# Mutational analysis of a minibinder against a Caldilineaceae phosphatase

The target was a phosphatase, or possibly one domain of it, from unclassified Caldilineaceae: MDIKELAAGNGTIGVTTCPGILATPGDTRSPADRLVADLQNLLDWGTTALVTLLEDVEFEILNVQDLGSTAMAVGMTWIHLPIADHTVPGEWFENLWPPYSTVLCGMLVEGKKVTIHSRSGYERNGMVAARLLIEAGLSADEALAQARTLAADILLDEVRVNWVLKGQSHA

The starting design was a 76-residue minibinder: MKKLYKKVLELPKDDEEAFEKAKELLSKFRGGEETLELPGGNVKAIYDKEKNEITFESADEDMVLIAERMVEHYLQ

Computed backbone of the complex, before any changes:
């Protein structure tokens, strides 16, 4: 599977689409076998923590109900922080995010790798990756520039950019 | 066999609302009144009313840390 890499000081943020949903040409594996293989690829790449942004309903739609249990079974820390597609995270996400960010930033400082995925695009995972880069110490300009390499025409709207900028520390 | 990690959070003795706040946060997770699990099923939070303590348990040390920080953050 394709893992896009963002540089986070000593560490790396991997950004991907949902494990298990893409079949290569000629792929005869079951959906379950693809999911295991993709999660094993993330582990082999070095993922310490896998952050899943899928809403609960998306696990059934994508037939990846075992994603979290499989990620943990192969040895990754699994974090589930659902974000509704086509919007920015709300107050619920903001209330929960600081302790996750603190631990993820600690992993990055130690030179570890954190992988963030959503469904099939790069808007949700790119937005969270940019926010985490800022909280890990990158400037807002560098964090946005890195995240915008993930796909054409993402993170251009003011609403998502402003959400990302909430990661800045201002005296 | 994975090691089980534990951490104990003592709630303020003079804040009768601290238990209800912690219970409200923990009720967003699956489980019963004394044992709740985070989404993903990897951290148990066990409330001891007599000691006024929450014990977080997981085979994953980072999840224990996250759970403790989450309850502390919410109780501020």
């Amino acid at each position: 599977m394709d893992i896009k890499e963002l540089a986070a000081g000593n560490g790396t943020i991997g950004v991907t689409t949902c494990p298990g949903i893409l079949a290569t040409p000629g792929d005869t594996r079951s959906p379950a076998d693809r999911l295991v293989a993709d999660l094993q690829n993330l582990l082999d790449w070095g993922t310490t923590a896998l952050v899943t942004l899928l809403e609960d309903v998306e696990f059934e739609i994508l037939n990846v109900q075992d994603l979290g249990s499989t990620a943990m079974a192969v040895g990754m820390t699994w974090i589930h922080l659902p974000i509704a597609d086509h919007t920015v995270p709300g107050e619920w996400f903001e209330n929960l995010w600081p302790p996750y960010s603190t631990v993820l930033c600690g992993m990055l400082v130690e030179g570890k790798k954190v992988t963030i995925h959503s469904r099939s695009g790069y808007e949700r995972n790119g937005m969270v990756a940019a926010r985490l880069l800022i909280e890990a110490g990158l400037s807002a300009d560098e964090a946005l520039a890195q995240a915008r390499t993930l796909a054409a025409d993402i993170l251009l709207d003011e609403v998502r950019v402003n959400w990302v900028l909430k990661g800045q520390s201002h005296a | 066999m994975k090691k089980l990690y534990k951490k104990v959070l003592e709630l303020p003795k003079d804040d009768e609302e601290a238990f209800e706040k912690a219970k409200e946060l923990l009720s967003k997770f699956r489980g019963g009144e004394e044992t709740l699990e985070l989404p993903g099923g990897n951290v148990k939070a066990i409330y001891d009313k007599e000691k006024n303590e929450i014990t977080f348990e997981s085979a994953d040390e980072d999840m224990v840390l996250i759970a403790e920080r989450m309850v502390e953050h919410y109780l501020q």

The target site comprised a strand running from Thr77 to Leu81 and a neighbouring helical surface that included Trp92, Leu96, Pro98, Pro99, Tyr100, Thr102, Val103 and Met107. All structures and binding changes were computed, not measured in the laboratory. Each round mutated the best design so far, termed the parent sequence.

## 1. Arg69Tyr

Binder Arg69, in helix 2, had no assignable contacts because the starting design could not be placed reliably on the target. Arg69Tyr probably made no real difference to predicted affinity and was not kept. The tyrosine lay against target Pro99, Thr102 and Val103, but this packing was apparently insufficient.

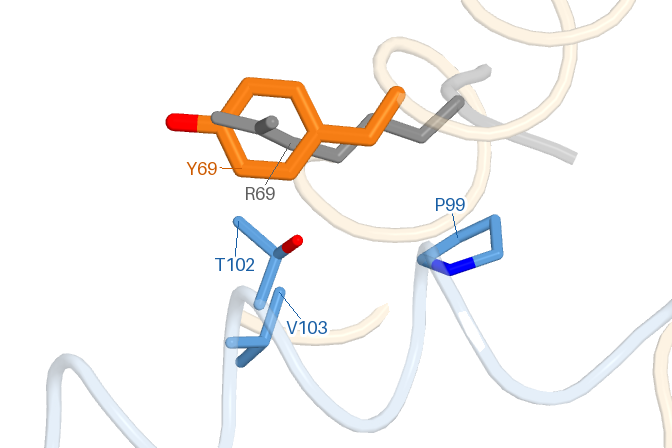
Arg69Tyr, with the old side chain in gray, the new one in orange, and target Pro99, Thr102 and Val103 in blue. Each close-up shows one of several predicted models, with close polar atoms joined by dashes; the discussion ignores those that don't recur across predictions.

## 2. Lys44Ser/Asp62Asn/Arg69Ser

This round altered binder Lys44 in strand 3 and Asp62 and Arg69 in helix 2, all without defined contacts. The variant was predicted to gain substantial affinity and became the parent sequence.

Asn62 hydrogen-bonded to target Thr77 and packed against it and Met107. Ser69 rested on target Pro99 and hydrogen-bonded to its backbone, while Ser44 made no persistent contact. Neutral polar groups may suit this largely uncharged surface, although the individual contributions were not separated here.

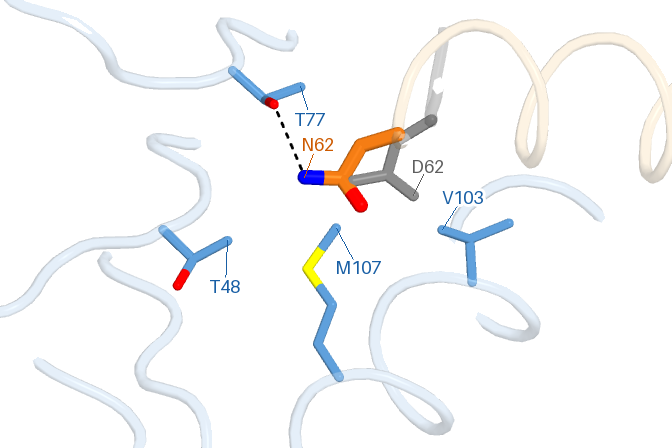
Asp62Asn with target Thr48, Thr77, Val103 and Met107.

## 3. Glu68Lys

Binder Glu68, in helix 2, had no stable contact with the target. Glu68Lys gave a much better predicted binder and was carried forward. The lysine also lacked contacts, but binder Pro39 exchanged a backbone hydrogen bond to target Tyr100 for packing against Trp78 and His80. The charge reversal may have complemented the acidic target at a distance; the contacts offered no direct explanation.

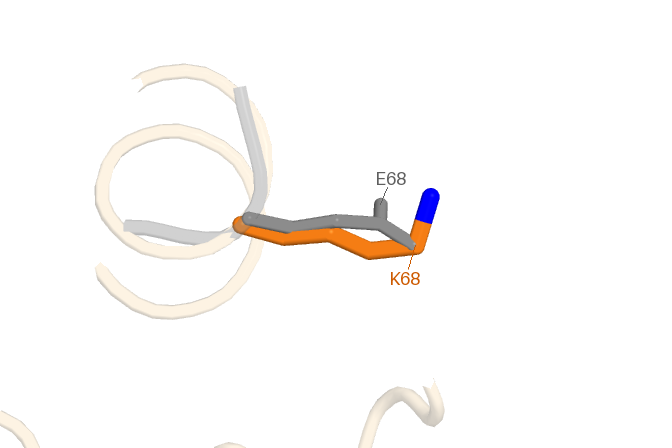
Glu68Lys, with no target residue near enough to draw.

## 4. Met63Ile/Leu65Val/His73Arg

Along binder helix 2, Met63 touched target Thr77, Leu65 touched Val103, and His73 lay against Pro98 and Pro99 while hydrogen-bonding to Thr102. Together, the mutations seemed strongly unfavorable to modelled binding and were discarded. The binder shifted, Ile63 still met Thr77, and Val65 only grazed Val103. Arg73 retained the proline contacts but lost the hydrogen bond, one plausible contributor to the decline.

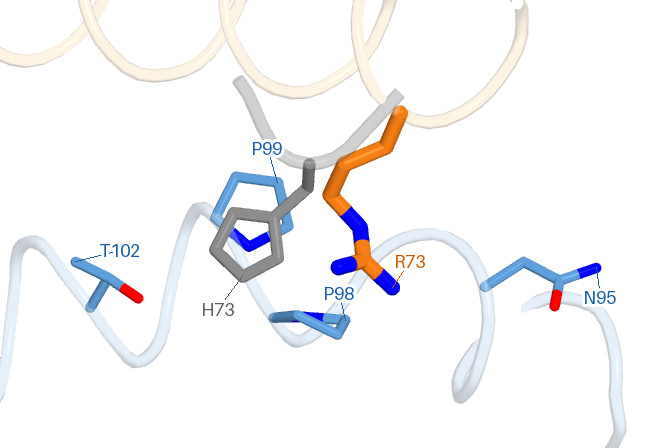
His73Arg with target Asn95, Pro98, Pro99 and Thr102.

## 5. Ser69Ala

Binder Ser69 packed against target Pro99 and hydrogen-bonded to its backbone. The prediction for Ser69Ala pointed to a large loss in affinity, so serine stayed. Alanine preserved the packing without the bond, suggesting that the hydroxyl mattered and that small size alone was not enough.

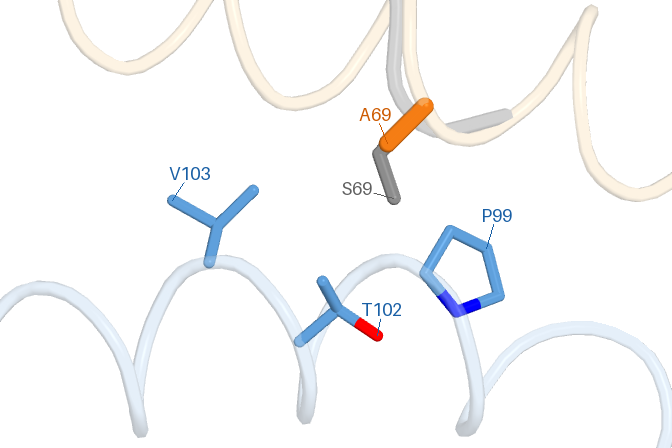
Ser69Ala with target Pro99, Thr102 and Val103.

## 6. Lys28Gln

Binder Lys28, in helix 1, made no lasting target contact. The Lys28Gln variant was expected to lose affinity and was rejected. Glutamine likewise found no partner, while binder Met70 lost contact with target Tyr100. An indirect effect on packing or overall charge was possible, but the cause remained unclear.

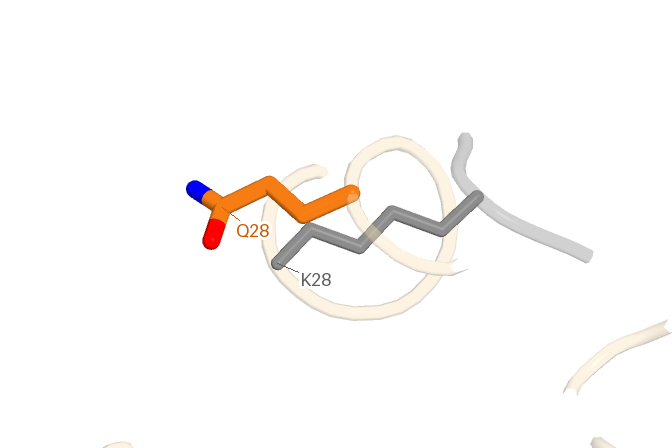
Lys28Gln, with the old binder laid onto the new pose and no target residue near enough to draw.

## 7. Pro39Leu/Asn62His/Ile66Met

Binder loop residue Pro39 contacted target Trp78 and His80. In helix 2, Asn62 engaged target Thr77 and Met107, and Ile66 sat among Ile79, Tyr100 and Val103. The triple mutant was a far worse predicted binder and was dropped. It had no reliable placement, perhaps because three contact points changed at once.

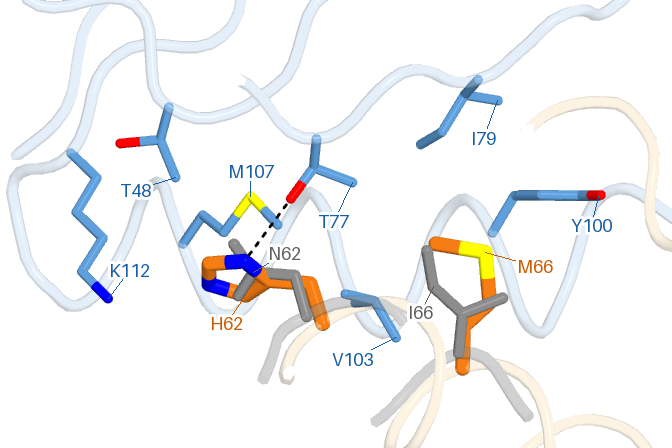
Ile66Met and Asn62His with target residues including Thr77, Ile79, Tyr100, Val103 and Met107.

## 8. Ile66Thr

Binder Ile66, which bridged target Ile79, Tyr100 and Val103, was next mutated alone. In the parent sequence, Ile66Thr appeared highly detrimental to computed binding and was not adopted. Threonine reached only Tyr100, and was probably too short and polar to cover this hydrophobic patch.

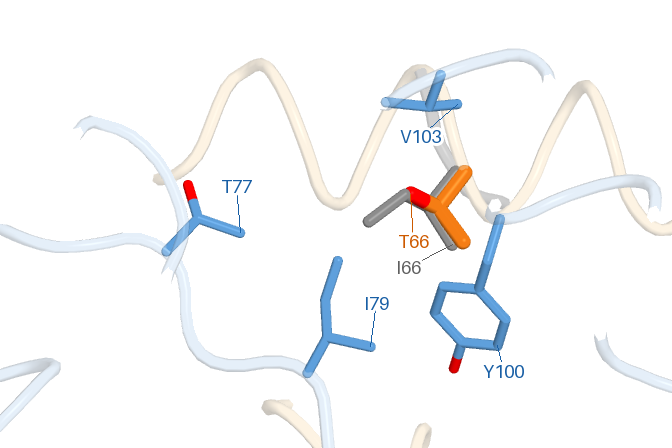
Ile66Thr with target Thr77, Ile79, Tyr100 and Val103.

## 9. Gly40Trp

Binder loop residue Gly40 lightly brushed target Met72 and Trp78. Gly40Trp was judged a large loss in predicted affinity, and glycine was retained. The indole packed against target Trp78 and Tyr100, but binder Pro39 lost its contacts with Trp78 and His80. The added bulk may have displaced the loop from a better arrangement.

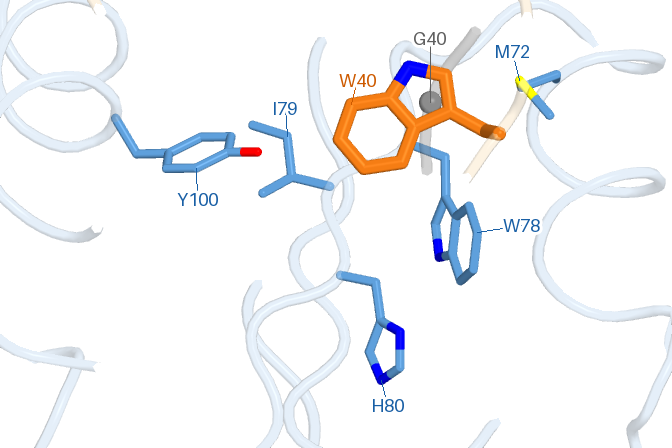
Gly40Trp with target Met72, Trp78, Ile79, His80 and Tyr100.

## 10. Leu65Ala

Binder Leu65 rested against target Val103. The Leu65Ala variant was predicted to keep roughly the affinity of the parent sequence, which remained unchanged. Alanine still reached Val103, implying that the rest of the leucine side chain contributed little.

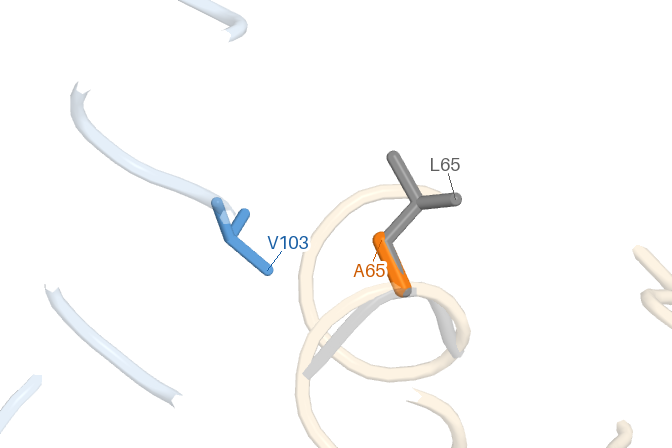
Leu65Ala with target Val103.

## 11. Leu25Tyr

Binder Leu25, in helix 1, had no consistent target contact. Leu25Tyr yielded a better predicted binder and entered the parent sequence.

The tyrosine only grazed target Leu96. However, binder Pro39 traded its packing against target Trp78 and His80 for contact with Trp92, and its backbone formed hydrogen bonds to the His80 backbone and to Tyr100. The benefit may therefore have come indirectly, through reseating of the loop.

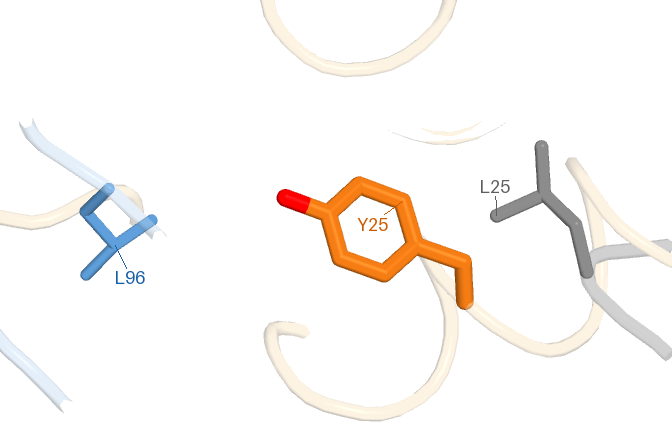
Leu25Tyr with target Leu96, the old binder laid onto the new pose.

## 12. Asn62Ile/Leu65Phe/Met70Ile

In binder helix 2, Asn62 hydrogen-bonded to target Thr77 and touched Met107, Leu65 met Val103, and Met70 lay on Pro99 and Tyr100. The combination seemed markedly unfavorable to predicted binding and was set aside.

Ile62 retained only Met107, Phe65 still met Val103, and Ile70 added target Leu96. The binder moved, and its Pro39 lost the hydrogen bonds to target His80 and Tyr100. New contacts, including a bond from binder Asn42 to the target Trp78 backbone, apparently did not compensate.

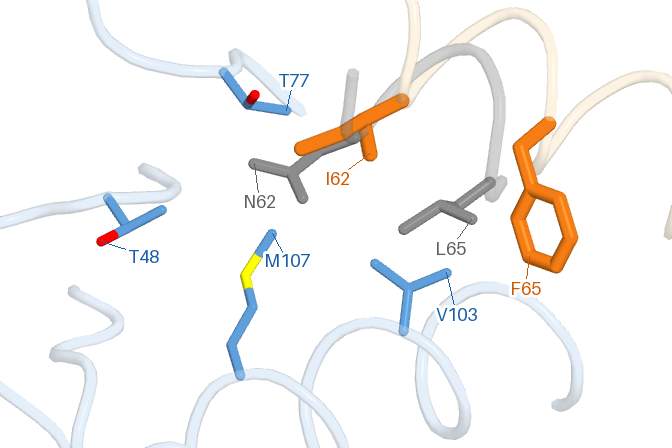
Asn62Ile and Leu65Phe with target Thr48, Thr77, Val103 and Met107.

## 13. Phe29Leu

Binder Phe29, in helix 1, made marginal contact with target Leu96. The calculation for Phe29Leu indicated a large loss in affinity, so phenylalanine stayed. Leucine had no stable target contact, and the backbone hydrogen bond between binder Gly41 and target Trp78 disappeared. The aromatic ring may have helped hold the binder in a shape that allowed this pairing.

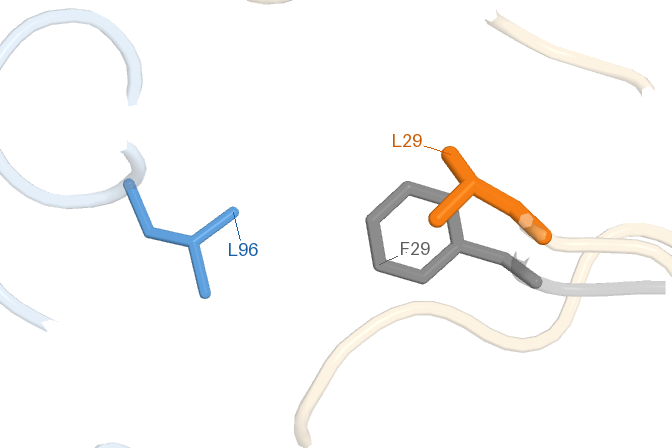
Phe29Leu with target Leu96.

## 14. Leu38Met/Gly40Arg/Ser69Thr

In the binder loop, Leu38 skimmed target Tyr100 and Gly40 skimmed Trp78, Ile79 and His80; in helix 2, Ser69 bonded to target Pro99. The variant was predicted to lose considerable affinity and was rejected.

The binder shifted, neither new loop residue held a contact, and Pro39 lost its hydrogen bonds. Thr69 packed against target Pro99 and Thr102 but, despite its hydroxyl, lacked the serine's bond. Either region could have been responsible.

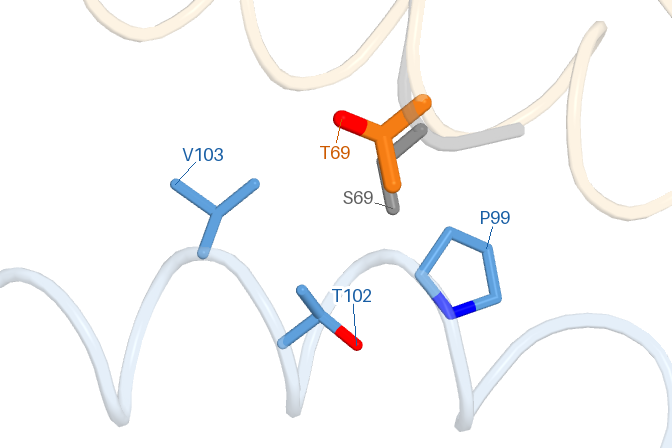
Ser69Thr with target Pro99, Thr102 and Val103.

## 15. Met63Leu

Binder Met63 lay against target Thr77. Met63Leu brought essentially no change in computed binding and was not carried forward. Leucine made the same contact, suggesting that either nonpolar side chain sufficed.

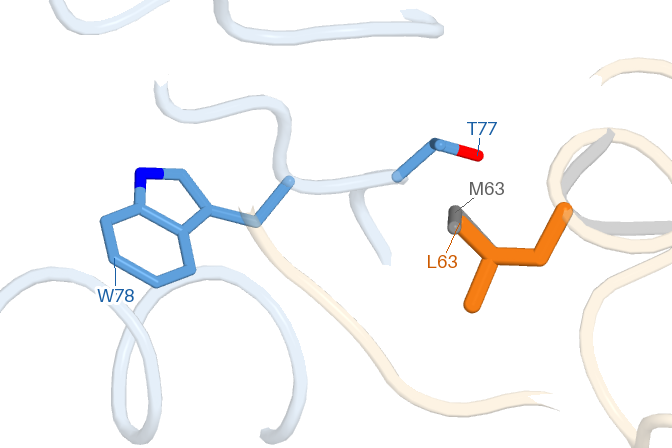
Met63Leu with target Thr77 and Trp78.

## 16. Asp60Glu

Binder Asp60, in the loop before helix 2, both packed against and hydrogen-bonded to target Thr77. Asp60Glu appeared unfavorable to modelled binding and was discarded. Glutamate kept the bond but lost the packing. Since the charge was unchanged, its extra methylene probably impaired the fit.

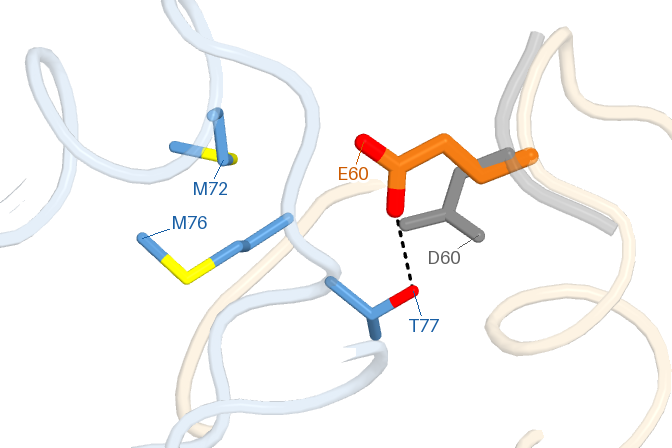
Asp60Glu with target Met72, Met76 and Thr77.

## 17. Phe29Asn/Gly40Ala/Leu65Phe

Binder Phe29 grazed target Leu96, Gly40 brushed Trp78, Ile79 and His80, and Leu65 contacted Val103. The combination was assessed as a large loss in predicted affinity and was not kept.

Asn29 and Ala40 held no contacts, whereas Phe65 reached target Thr102 and Val103. The binder moved, and its Pro39 lost both hydrogen bonds and the packing against target Trp92. Disruption of the loop plausibly outweighed the added helix contacts, although no single mutation could be blamed.

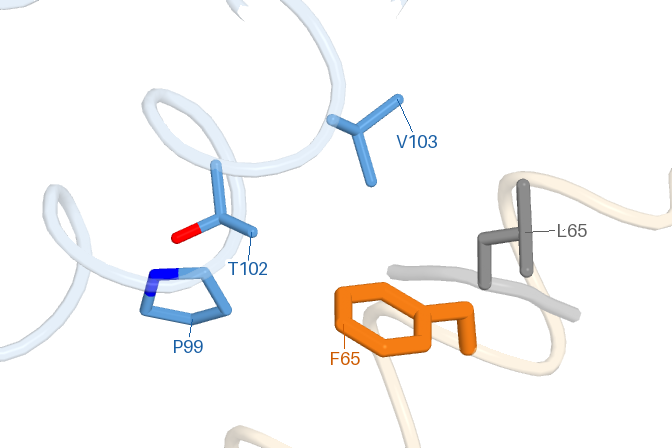
Leu65Phe with target Pro99, Thr102 and Val103.

## The final design and the target's preferences

The best design carried Leu25Tyr/Lys44Ser/Asp62Asn/Glu68Lys/Arg69Ser. It had a confidently modelled interface and was predicted to bind far better than the starting design.

Its sequence was: MKKLYKKVLELPKDDEEAFEKAKEYLSKFRGGEETLELPGGNVSAIYDKEKNEITFESADENMVLIAKSMVEHYLQ

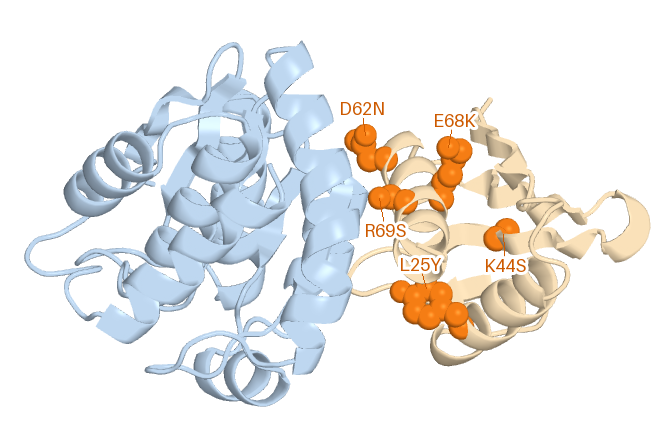
The final complex, with the target in pale blue, the binder in pale orange and side chains differing from the start as orange spheres.

The predictions favored a binder helix with a hydrophobic centre flanked by hydrogen bonds. Ile66 covered target Ile79, Tyr100 and Val103, with Met70 alongside on Pro99 and Tyr100. At one end, binder Asp60 and Asn62 bonded to target Thr77; at the other, Ser69 bonded to the target Pro99 backbone and His73 to Thr102. Single mutations supported a short acidic side chain at position 60, a sizeable nonpolar one at 66 and serine at 69, whereas positions 62, 70 and 73 changed only in combinations. Position 63 tolerated leucine, and 65 tolerated alanine.

They also favored a compact binder loop, with Pro39 and Gly41 pairing with the backbones of target His80 and Trp78, and glycine kept at position 40. Residues with little or no target contact mattered too: aromatics were preferred at binder positions 25 and 29, and lysines at 28 and 68. The predictions argued against adding bulk at position 40, shrinking 29, lengthening 60, making 66 small and polar, or removing the hydroxyl at 69.